Binder variants against a Nitrobacteraceae toxin

The target was a toxin from Nitrobacteraceae, possibly a single domain of it.

Target sequence: MQSSRLLRPQAREDALEIWQYIAADNETAASALLHRFDRAVQTLATNPFAGRERAELGPGIRSFPVGNYILFYVPAANAVEVVRILHAARDITTEDLG

Starting binder sequence: PEKFKNNEELEKAVDKLGKKVEPFHEKYEKGEKMSEEAKGLVRLSFEINRKMFLAFEEEDFEKTTKYFNELKEVLEKLEQ

Modelled complex:
Amino acid sequence: MQSSRLLRPQAREDALEIWQYIAADNETAASALLHRFDRAVQTLATNPFAGRERAELGPGIRSFPVGNYILFYVPAANAVEVVRILHAARDITTEDLG
Amino acid sequence: PEKFKNNEELEKAVDKLGKKVEPFHEKYEKGEKMSEEAKGLVRLSFEINRKMFLAFEEEDFEKTTKYFNELKEVLEKLEQ
């Protein structure tokens, strides 16, 4: 599946956890947020420099905020690979992206 | 300055512009030779490009269009 190559397993788990957390209160809002993540990933696949460089977190790491969350990704040939999706309020370290 | 009638037009335009500046961004990040003036313009273009896509993701189409036109001006200077 080509869409699965865009999210590392941990990022896929992040998205599920985020959906479950919000959906407990509002399923429509939870699904809308996942659609925002998907649109953002497609934007980054065609414009990988749209995100901020985060070399302090690892080689090639970039970040792009979506709502209260941040997509952490690395550019790849023909795609981007989403490493994590984390809440913007967290203090983020290299171990979060490991 | 350009104006856009709908979200689809704006999306296509920002994608096209991003692709036009991409070679300059790549050259800068690889450390390839360029003038100090060009380096300054590329650094400015990174900032504007990031702001443009962030505004677009937030559906702030006025800000997106503003940054689009600013980035277009920087690109024109880079191409001279």

Every statement about binding here is a prediction drawn from a modelled interface, with structures and outcomes alike computed rather than measured.

The first step, D15L in the binder's first helix, improved the modelled interface. The aspartate had hydrogen-bonded to target T46 and N47, whereas the leucine only grazed these two and T43. Those bonds may not have repaid the cost of drawing a charge partly out of water. D15L entered the working design.

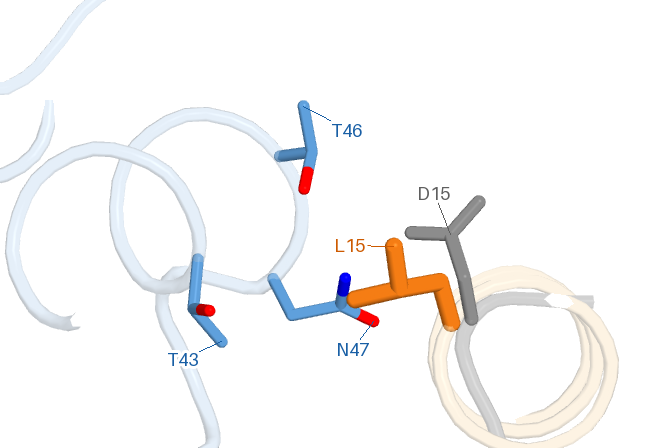
D15L beside target T43, T46 and N47, with the old side chain in gray, the new one in orange and target residues in blue. Only one of the repeated predictions is pictured each time, with dashes for its possible hydrogen bonds; some don't hold up in repeat predictions, and the text doesn't count them.

E22Q and R50Y together brought a large improvement. In the first helix, Q22 rested more lightly on target P48 and F49 than the glutamate had. In the second, R50 had pressed against the like-charged target R52, while the tyrosine lay against target G51, R52 and P65. Binder E47 gained a salt bridge to target R52, and binder F46 eased off target F49. Relief of repulsion probably helped, though the edits were not separated. Both were kept.

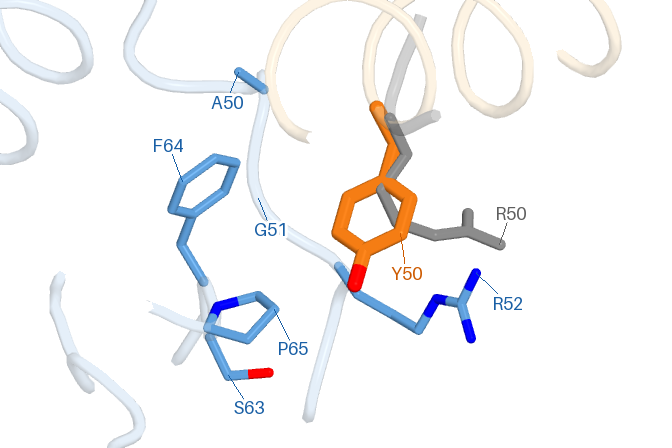
R50Y among target G51, R52, P65 and their neighbours.

With L15M and E57D, the modelled interface deteriorated. M15 settled against target T43. In the second helix, D57 retained the salt bridge to target R36 and contact with target F64, but lost the glutamate's packing against target R36 and V66. Reach may matter here as well as charge, although the methionine could share the blame. Neither edit was kept.

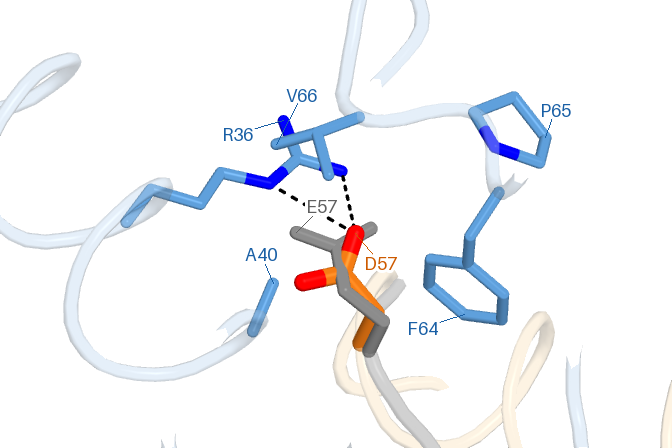
E57D near target R36, F64 and V66.

The next step paired G18S with E29Y, both in the first helix, and the modelled interface deteriorated sharply. The serine added a hydrogen bond to target N47, which the glycine had only brushed. Y29 stayed against target F49 and removed a repulsion with target E53, but gave up the salt bridge to target R62. Losing that bridge or crowding the glycine's site could have been costly, and the pair was dropped.

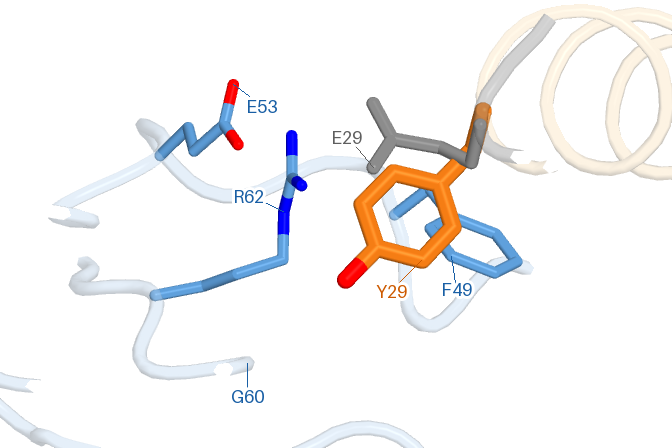
E29Y with target F49, E53, G60 and R62.

L15F with N49L made the modelled interface worse. Both turned glancing contacts into closer ones: F15 with target T43 and T46, and L49, in the second helix, with target F49 and A50. Binder Q22 and F46 also closed on target F49, yet binder E29 lost its bridge to target R62. The larger hydrophobic groups may have shifted how the binder sat, and neither was adopted.

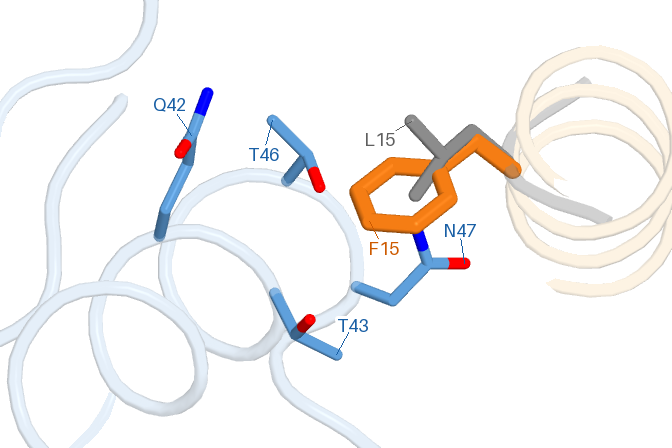
L15F alongside target Q42, T43, T46 and N47.

Q22N left the modelled interface essentially unchanged. The shorter amide exchanged light contacts along the target loop from T46 to F49 for a hydrogen bond to the T46 backbone, and binder K19 came to rest on that threonine. The new contacts brought no evident advantage, so the working design retained Q22.

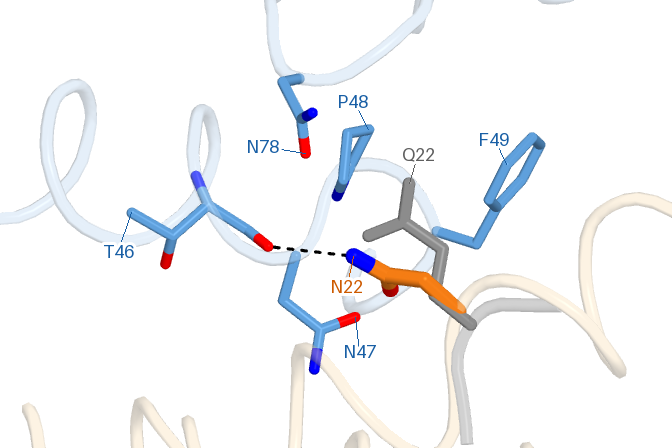
Q22N by target T46, N47, P48, F49 and N78.

A deterioration followed E29F and E57M. F29 lay against target F49 and G60. M57 contacted target R39, A40, T43 and F64, with a backbone hydrogen bond to R39, and binder F56 leaned on target T43. This wider packing apparently did not make up for the lost salt bridges to target R62 and R36. Both glutamates stayed.

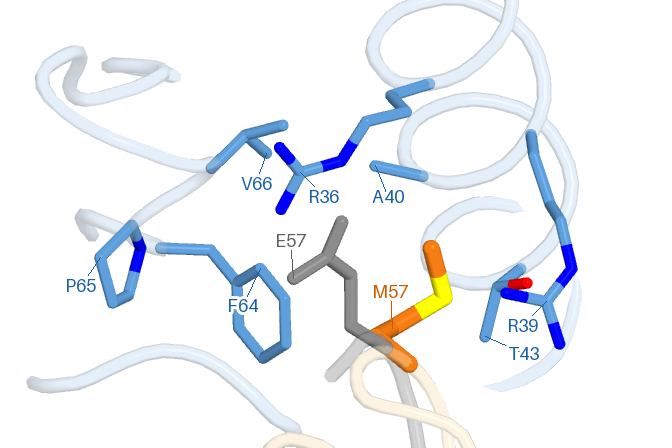
E57M amid target R36, R39, A40, T43 and F64.

On its own, Y50Q caused the modelled interface to deteriorate. The glutamine still met target G51 but no longer covered target R52 or P65, and binder E47 lost its bridge to R52. Added packing by binder K19 and F46 did not compensate. Since both side chains are neutral, the tyrosine's ring seemed to offer something beyond the mere absence of a positive charge. Y50 remained.

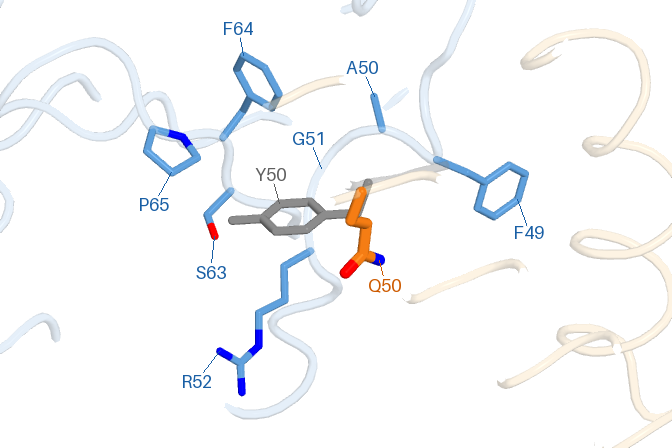
Y50Q facing target G51, R52, P65 and nearby residues.

H25V and F56Y produced a large deterioration and were discarded. In the working design, H25 in the first helix had rested on target F49, while F56 in the second had no consistent partner. The variant could not be placed reliably on the target, so it offered no new contacts to interpret. Loss of the histidine ring from target F49 was one possible cause.

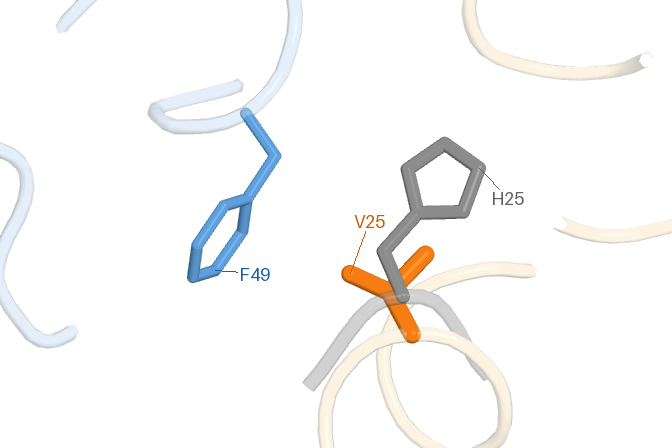
H25V near target F49, with the variant laid onto the earlier design's pose.

The modelled interface deteriorated with E29D and F46Y. The aspartate preserved the charge but lost the bridge to target R62 and only skimmed target F49. In the second helix, Y46 sat closer against target F49 than the phenylalanine had, and binder Q22 moved in too. The shorter acid plausibly lacked the necessary reach, though its effect was not isolated. Neither edit was carried forward.

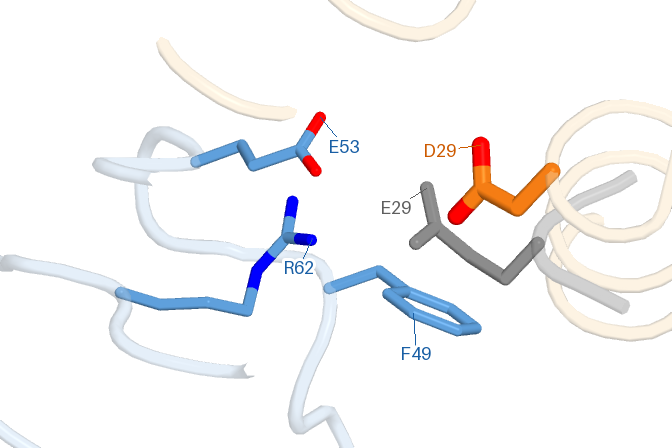
E29D next to target F49, E53 and R62.

Combining E26W with E29K worsened the modelled interface. In the first helix, W26 kept the glutamate's contact with target F49 and extended to target P75, A76 and A77. K29 reversed the charge pairings, bridging to target E53 while sitting near the like-charged target R62. Binder L15, K19 and Q22 also gained contacts. The result suggested that R62 was the more useful partner, unless the tryptophan itself was at fault. The pair was set aside.

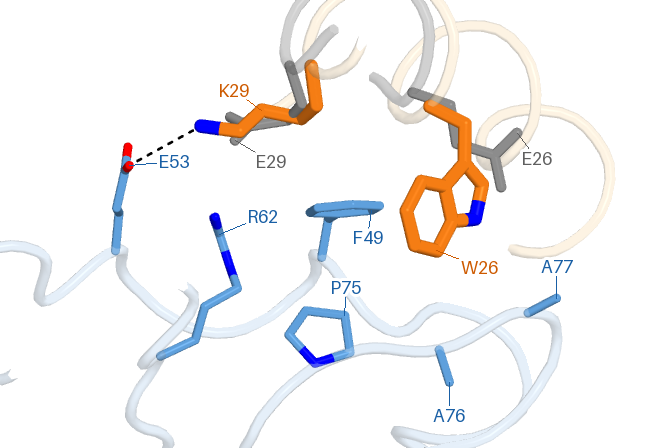
E29K and E26W with target F49, E53, R62, P75, A76 and A77.

After G18I and E57R, the modelled interface deteriorated greatly. No dependable placement of the binder emerged, leaving only the old contacts as a guide. Isoleucine added bulk where G18 had approached target N47, and arginine put a positive charge where E57 had paired with target R36. Either crowding or repulsion could have been responsible, and both edits were rejected.

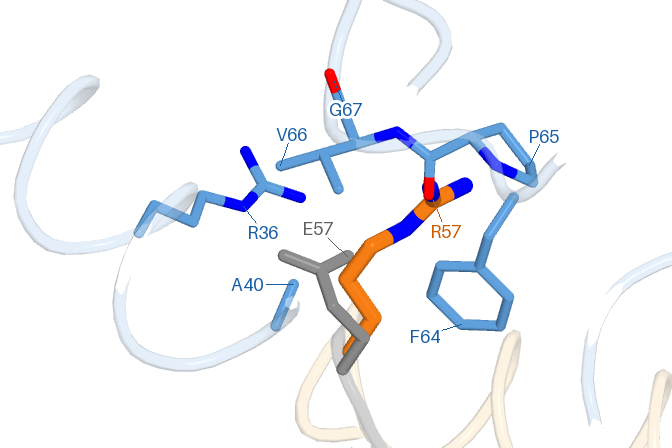
E57R near target R36, F64 and V66, with the variant superimposed on the earlier design's pose.

F46V and E58W, both in the second helix, led to a steep deterioration. V46 lost the phenylalanine's faint contacts with target F49 and R62. W58 grazed target R36, as the glutamate had, and also target G67, while binder Q22 settled on target F49. These small contact changes did not explain so large an effect. The working design stood.

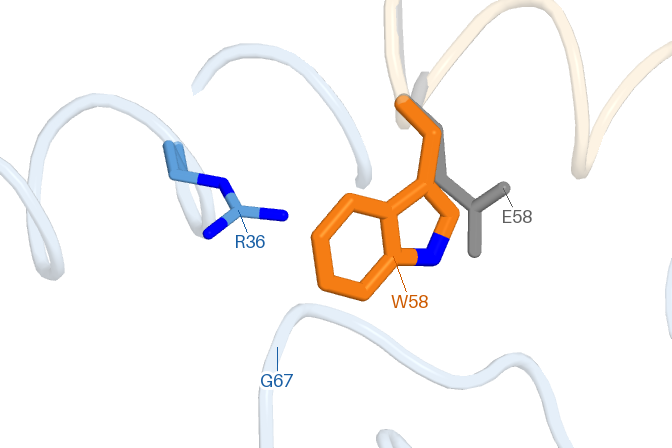
E58W beside target R36 and G67.

H25I with N49F left the modelled interface far worse. Binder H25 had lain against target F49, and binder N49 had lightly touched target F49 and A50. The variant had no trustworthy bound arrangement. The space around the target's ring may not have accommodated these greasier, differently shaped side chains, and neither was retained.

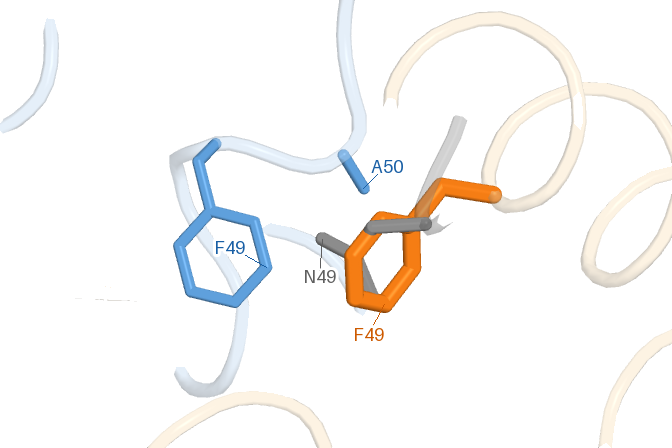
Binder edit N49F by target F49 and A50.

N7F with L54V improved the modelled interface. Position 7, in the first helix, made no lasting target contact before or after. In the second helix, L54 had contacted target P65, whereas the smaller, branched valine met both F64 and P65 of the target. A snugger fit on this hydrophobic strand was a plausible reason, though an indirect contribution from F7 could not be excluded. Both joined the working design.

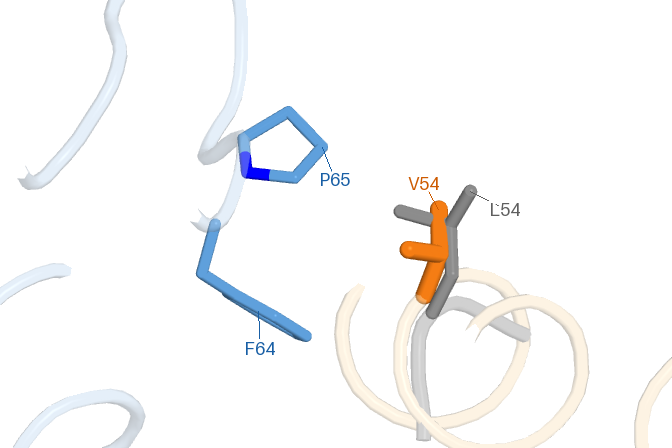
L54V against target F64 and P65.

F56Y alone made no appreciable difference to the modelled interface. Either ring only brushed target T43, and the added hydroxyl found no target partner, so F56 stayed. This pointed to H25V as the likelier cause of the earlier paired deterioration, although the working design had changed in between.

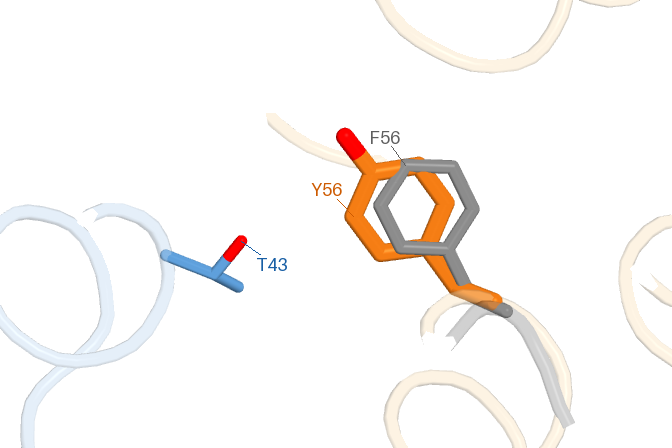
F56Y next to target T43.

The best design overall carried N7F, D15L, E22Q, R50Y and L54V, and its modelled interface was confidently predicted and much improved over the start.

Final binder sequence: PEKFKNFEELEKAVLKLGKKVQPFHEKYEKGEKMSEEAKGLVRLSFEINYKMFVAFEEEDFEKTTKYFNELKEVLEKLEQ

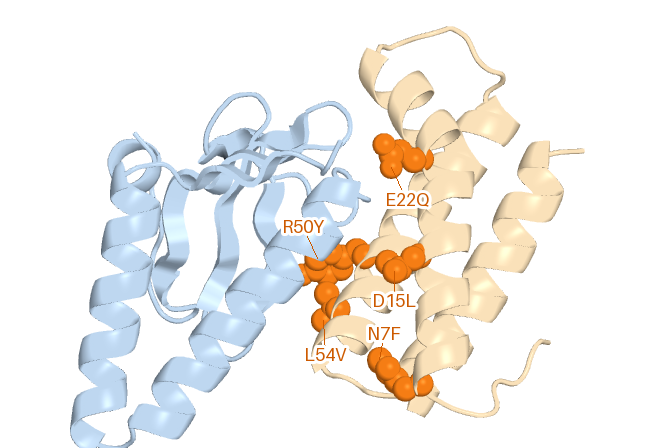
The whole final complex, with the target in pale blue, the binder in pale orange and side chains that differ from the start as orange spheres.

The predictions favored a binder that surrounded target F49 with H25, E26, E29 and F46, with Q22 on the neighbouring target P48. Along the second helix, they favored tyrosine at 50 across target G51, R52 and P65, with binder E47 bridging to R52, and tentatively a compact hydrophobic residue at 54. Binder F53, never edited, lay against target T43, N47, A50 and F64. At binder position 15, leucine was preferred to aspartate. Glutamates at 29 and 57 combined packing with salt bridges to target R62 and R36, respectively, and every replacement fared worse, though always alongside another edit.

The predictions argued against a positive charge facing target R52 and against shortening, neutralizing or reversing those two glutamates. Paired edits also cautioned against branched aliphatic residues at binder position 25, larger residues at 18 and hydrophobic ones at 49. Extra contacts often came without improvement, particularly when an existing salt bridge was lost.